# Editing a nanobody against SecB

The target is the protein-export protein SecB from Chromohalobacter salexigens.

Target sequence: MAEDNNQAAQGGNDAQNQLQFSMQRIYVKDISFESPNAPSVFQNAFKPKVGLDLNTTHKQVGENLYEVVVKVTAQVTNNEDGATAFLAEVEQAGLFRIAGLSDDQLDHTLGAFCPNMLFPYARECIDNLVNRGSFPPLMLSPVNFEGMYAQKKKRESEAAENAH

Starting nanobody, numbered sequentially along the chain: QLQLVETGGGLVKPGGSLRLSCVVSGFTISSYYMAWVRQAPGKELEWVSTIGGSYDTTYYEDSVRGRFTISTDNAKNTLYLQMSSLKPEDTAVYYCARTKYQGPPGLGDLDPWGQGTQVTVSS

All structures here are predicted, and every binding outcome is computed from their interfaces rather than measured.

## CDR2 and CDR3 along the target's strand and loop

The first candidate carries Q102P. In the binder's CDR3, Gln102 lies against target Leu52, Leu140 and Ser141 and forms a backbone hydrogen bond with Pro142. Computed binding goes down, and no reliable pose emerges. Proline lacks an amide hydrogen and restricts the backbone, which may disrupt that pairing.

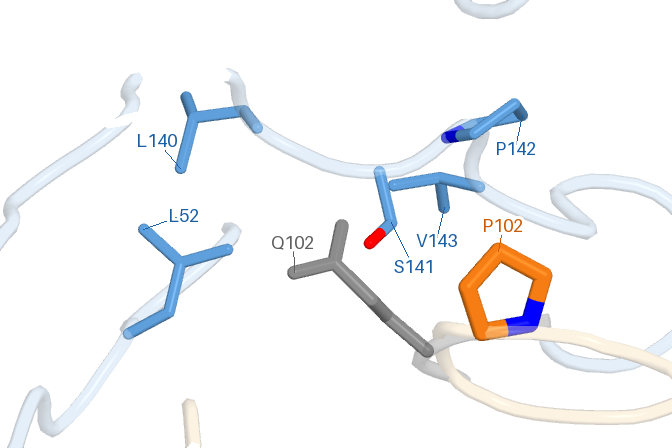
Q102P, with the old side chain in gray, the new one in orange, and target residues including Leu52, Ser141 and Pro142 in blue. In every panel, a dashed line is a polar contact in that particular model; a bond that most other predictions lack is treated as absent in the text.

The next candidate combines S54Y and K100Y. Binder Ser54 grazes target Pro137 and Leu138, while Lys100 has no lasting contact. Computed binding is essentially unchanged. Tyr54 reaches target Met139, but binder Tyr55 lets go of Pro136 and Pro137, suggesting an even trade.

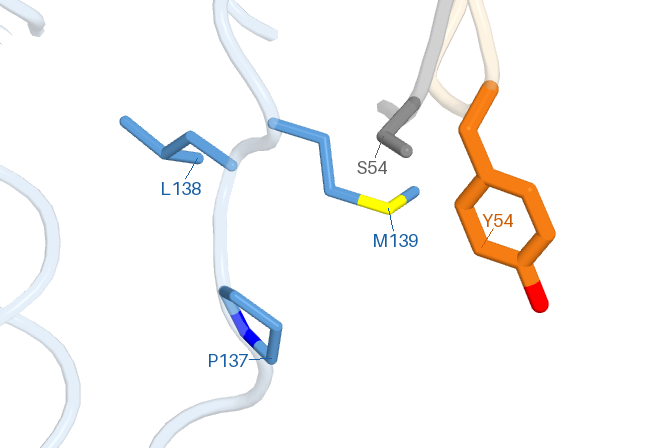
S54Y beside target Pro137, Leu138 and Met139.

T57R and P105Y replace a threonine resting on target Val50 and Leu52 and a proline that brushes Asn144. The pair sends computed binding down. The binder's placement becomes uncertain, and neither edit can be singled out as the cause.

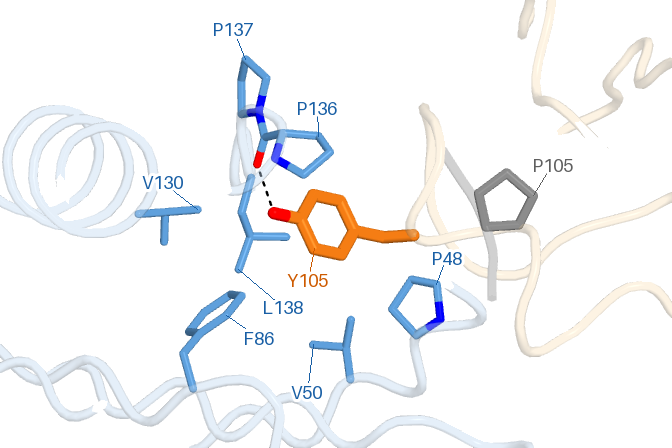
P105Y, with the old binder laid onto the new pose, near target Pro48, Val50, Phe86 and Leu138.

T58K alters a CDR2 residue whose backbone pairs with the target strand at Val50 and Leu52. Computed binding drops, with no dependable pose. Repulsion from nearby target Lys49 is one possible reason.

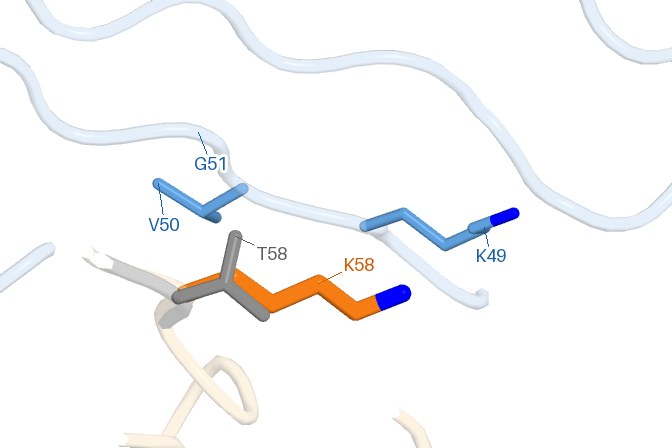
T58K beside target Lys49, Val50 and Gly51.

Y101L removes a binder ring that lies across target Pro142, Val143 and Asn144. This lowers computed binding and leaves the pose unresolved. A branched side chain probably covers this stretch less well than a flat ring.

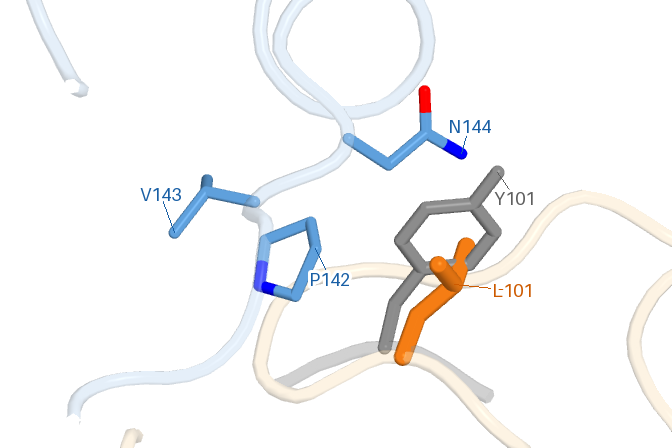
Y101L with target Pro142, Val143 and Asn144.

T58L replaces the threonine that pairs with target Val50 and Leu52. Computed binding holds level. Leucine keeps the backbone pairing and trades the side-chain hydrogen bond to Val50 for packing against Lys49 and Val50, so the hydroxyl appears replaceable.

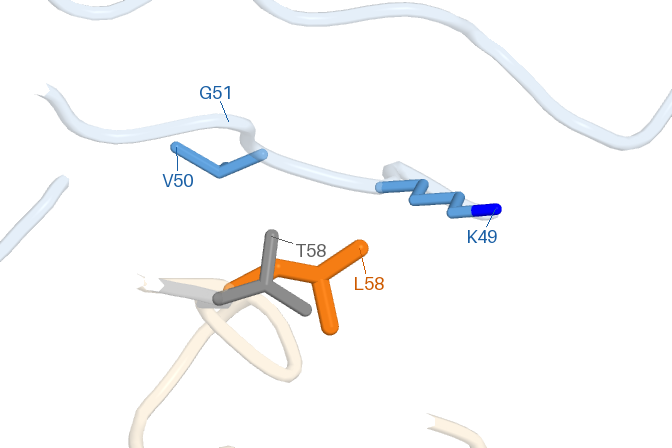
T58L beside target Lys49, Val50 and Gly51.

S54Y now comes alone, at the serine that skims target Pro137 and Leu138. There is no appreciable change in computed binding. The contact gained with target Met139 again seems to offset what binder Tyr55 loses at Pro136 and Pro137. The starting design is still the incumbent.

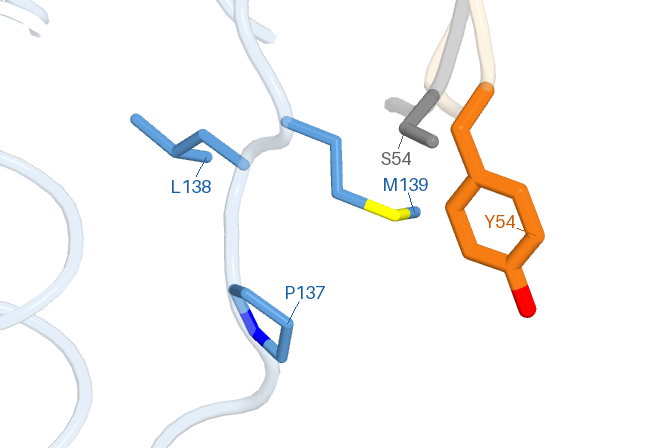
S54Y with target Pro137, Leu138 and Met139.

## The CDRs where the target's loop meets its helix

One candidate joins Y33E in CDR1 with G106L in CDR3. Binder Tyr33 touches and hydrogen-bonds to target Ser141, and Gly106 only just reaches Asn144. Computed binding goes up sharply, and both edits enter the incumbent.

Glu33 preserves the Ser141 contacts, while Leu106 settles on Glu146 and Gly147 of the target helix. Binder Glu46 also gains a salt bridge to target Arg155. Leucine plausibly fills the space that a glycine leaves on the helix surface, but this candidate does not separate the two edits.

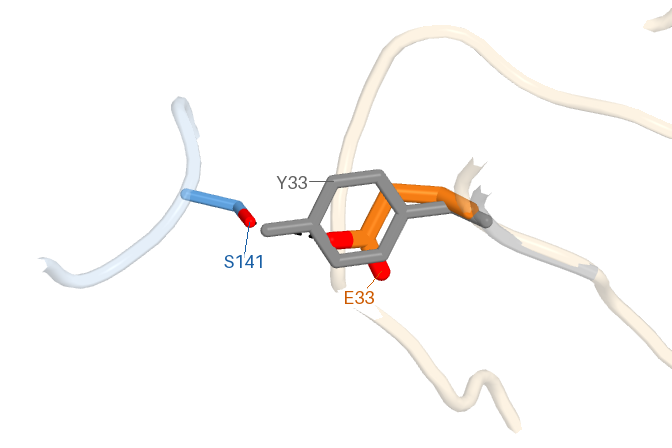
Y33E beside target Ser141.

On this background, S54Y replaces a serine in light contact with target Pro137, Leu138 and Met139. Computed binding edges up, and the edit is carried forward. Tyr54 again meets Met139 at the expense of binder Tyr55's hold on Pro136 and Pro137. The contacts do not explain why the same trade now helps.

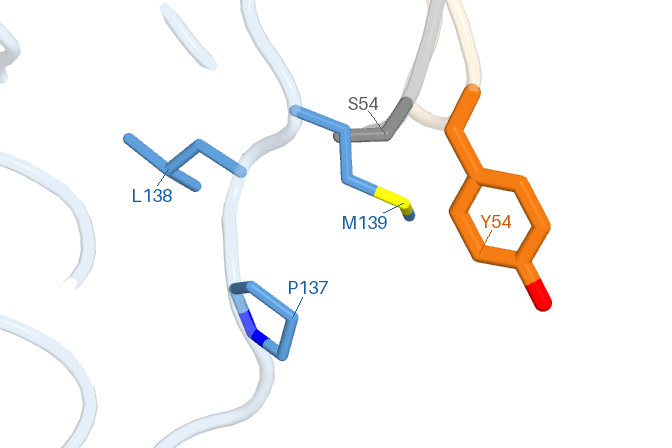
S54Y near target Pro137, Leu138 and Met139.

Y101I substitutes the ring covering target Pro142, Val143 and Asn144. The result is a steep fall in computed binding. Isoleucine touches the same residues, but binder Tyr54 leaves target Met139 and binder Thr58 loses its backbone bond to Val50. Taken with Y101L, this suggests that the tyrosine helps seat the wider interface in a way aliphatic side chains do not.

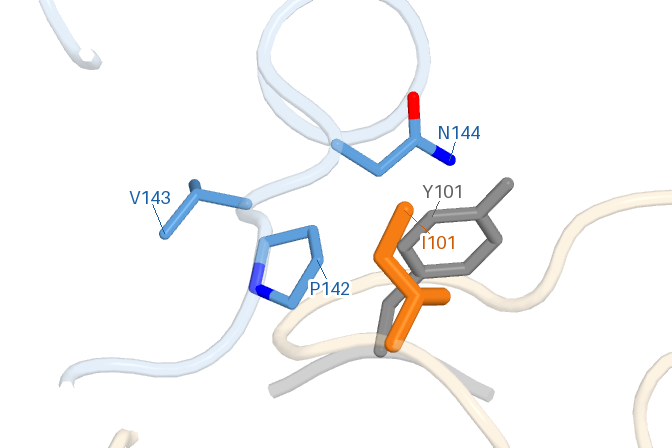
Y101I against target Pro142, Val143 and Asn144.

P104L changes a CDR3 proline that sits on target Met148 and Gln151. Computed binding goes far down, and the complex has no trustworthy pose. Leucine's particular shape may fit poorly between this loop and the helix.

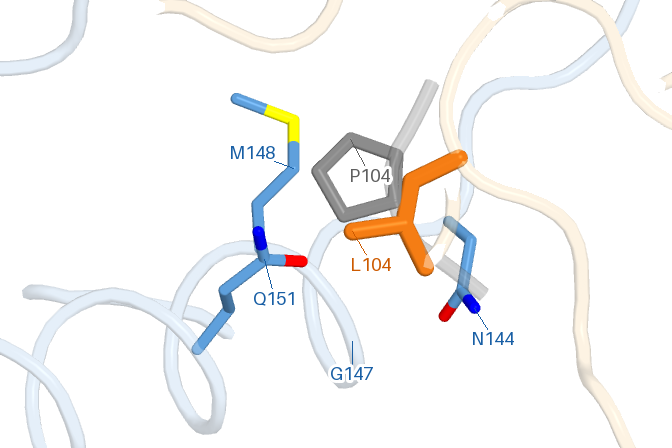
P104L near target Asn144, Gly147, Met148 and Gln151.

Q102F and P104I come together. In the incumbent, Gln102 touches target Leu52, Ser141 and Val143, and Pro104 touches Met148 and Gln151. Computed binding stays about where it was, and neither edit is kept. Phe102 gives up Ser141 but retains the other contacts and the backbone bond to target Pro142, while Ile104 adds Gly147. Proline is thus not indispensable, although the contrast with P104L could reflect either isoleucine's shape or compensation by Phe102.

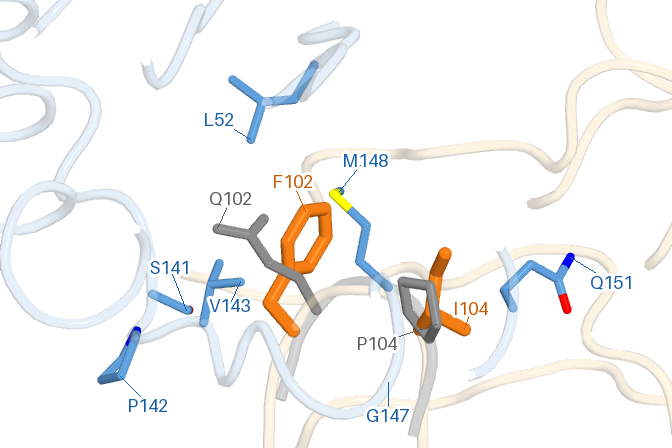
Q102F and P104I among target Leu52, Pro142, Val143, Gly147, Met148 and Gln151.

T57V and Q102A alter binder residues that both touch target Leu52, with Thr57 also on Val50 and Gln102 on Ser141 and Val143. Together they take computed binding down by a large margin. Val57 retains only Val50, and Ala102 only the backbone bond to target Pro142. Uncovering the hydrophobic Leu52 is a likely cost, though each edit's share is unknown.

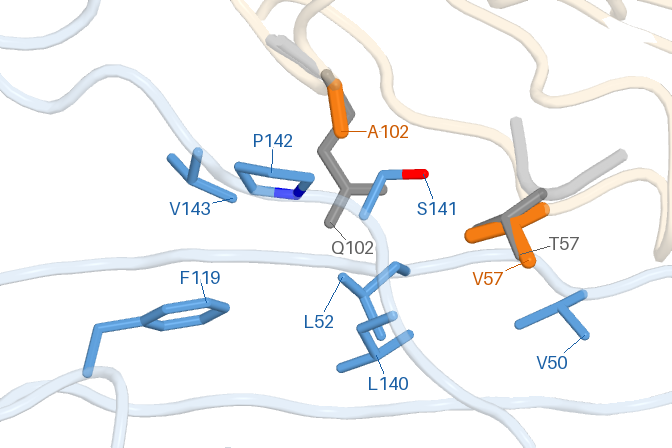
Q102A and T57V around target Val50, Leu52, Ser141, Pro142 and Val143.

## CDR1 and the flanking contacts

E33N replaces the binder glutamate that rests on target Ser141 and hydrogen-bonds to it. Computed binding falls markedly. Asparagine keeps the hydrogen bond without the packing, and framework Leu45 and Trp47 lose their bonds to target Lys154 and Gln151. A hydrogen bond to Ser141 is apparently not enough.

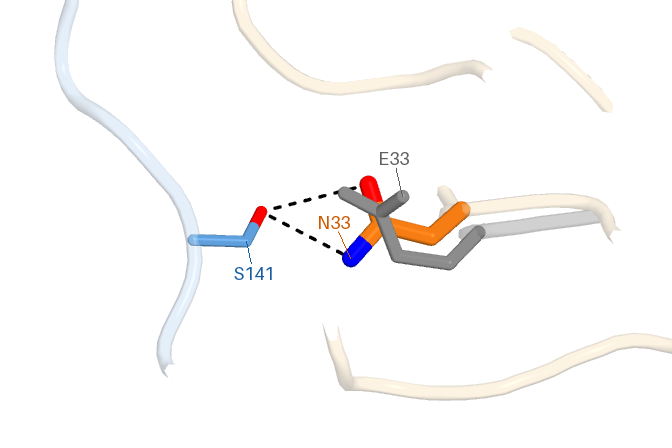
E33N beside target Ser141.

E33L exchanges the same glutamate, on target Ser141, for a nonpolar residue. A slight rise in computed binding makes this candidate the incumbent. Leu33 leans on Ser141 without a hydrogen bond, and binder Gln102 withdraws from Ser141 and Val143. Position 33 seems to need neither charge nor hydrogen bonding, though the contacts leave the gain itself unexplained.

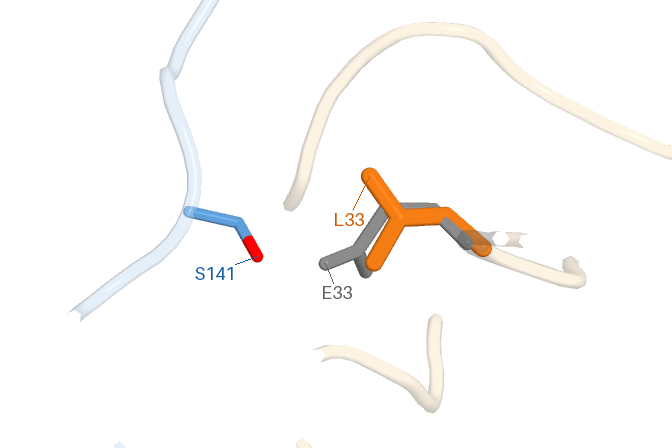
E33L beside target Ser141.

L33I and L106G edit the binder leucines that contact target Ser141 and the helix at Glu146 and Gly147, respectively. Computed binding barely moves, so the incumbent stands. Both new residues make only glancing contact, while framework Gln39 picks up target Glu161 and Asn162. Those additions may compensate, but the result cautions against crediting the earlier large gain to Leu106 alone.

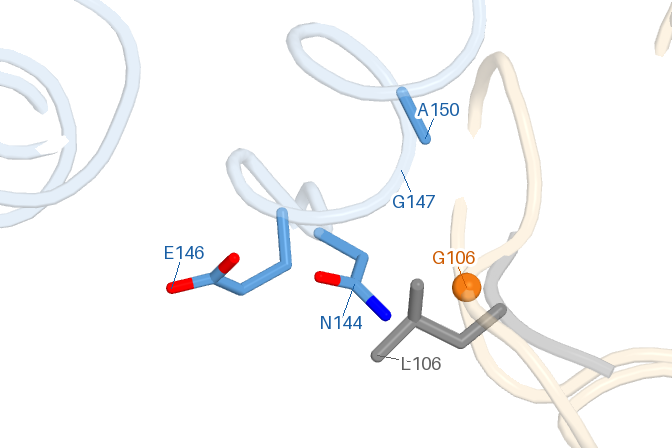
L106G near target Asn144, Glu146, Gly147 and Ala150.

## CDR2 at the strand edge

Y55Q is paired with T58L. Binder Tyr55 nestles among target Phe46, Pro48, Val50 and Leu138, and Thr58 pairs with Val50 and Leu52. Computed binding remains much the same, and the edits are not retained. Gln55 keeps Leu138 and hydrogen-bonds to the backbone of target Pro137, while Leu58 preserves the strand pairing and touches Lys49. These contacts may balance the lost aromatic packing.

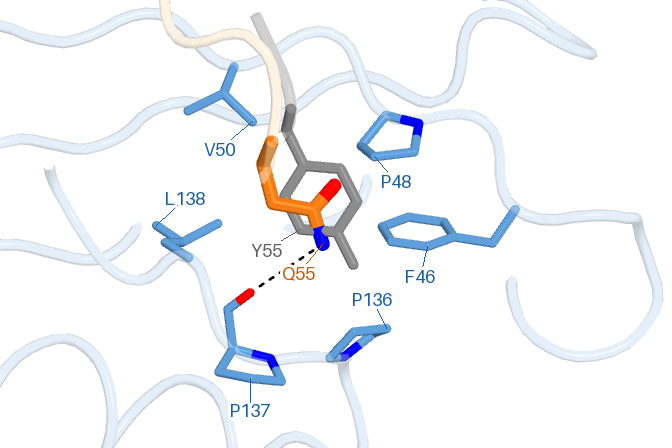
Y55Q among target Phe46, Pro48, Val50, Pro137 and Leu138.

## The whole interface

The best design overall carries Y33L, S54Y and G106L. Its computed binding is far above that of the starting nanobody, and its interface is predicted with confidence.

Final sequence: QLQLVETGGGLVKPGGSLRLSCVVSGFTISSYLMAWVRQAPGKELEWVSTIGGYYDTTYYEDSVRGRFTISTDNAKNTLYLQMSSLKPEDTAVYYCARTKYQGPPLLGDLDPWGQGTQVTVSS

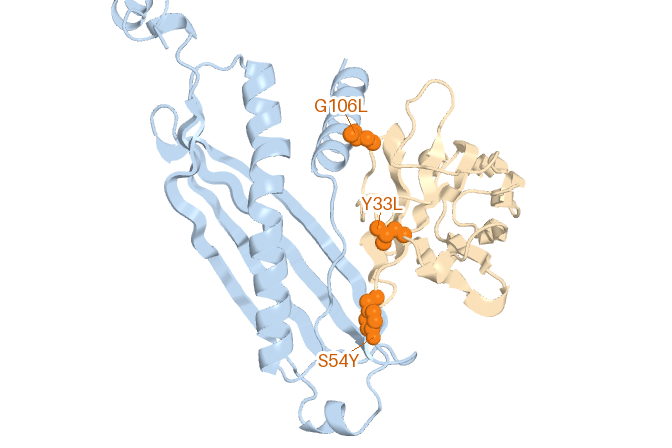
The final complex, with the target in pale blue, the binder in pale orange, and side chains that differ from the start as orange spheres.

The predictions favor a binder that spans SecB's strand, loop and helix. At the strand, binder position 58 supplies backbone pairing with target Val50 and Leu52, and either threonine or leucine serves. Binder Thr57 and a sizeable residue at 102, such as glutamine, cover Leu52. Along the target loop, the preferred binder residues are tyrosine at 101 and, by small margins, leucine at 33 and tyrosine at 54. At the helix, binder Pro104 and Leu106 provide nonpolar contact beside framework salt bridges to target Arg155, although each can be replaced within a paired edit without clear loss.

The predictions disfavor leucine or isoleucine at binder position 101, proline at 102, lysine at 58, asparagine at 33 and leucine at 104. They also weigh against T57V with Q102A and T57R with P105Y, where the evidence applies only to each pair.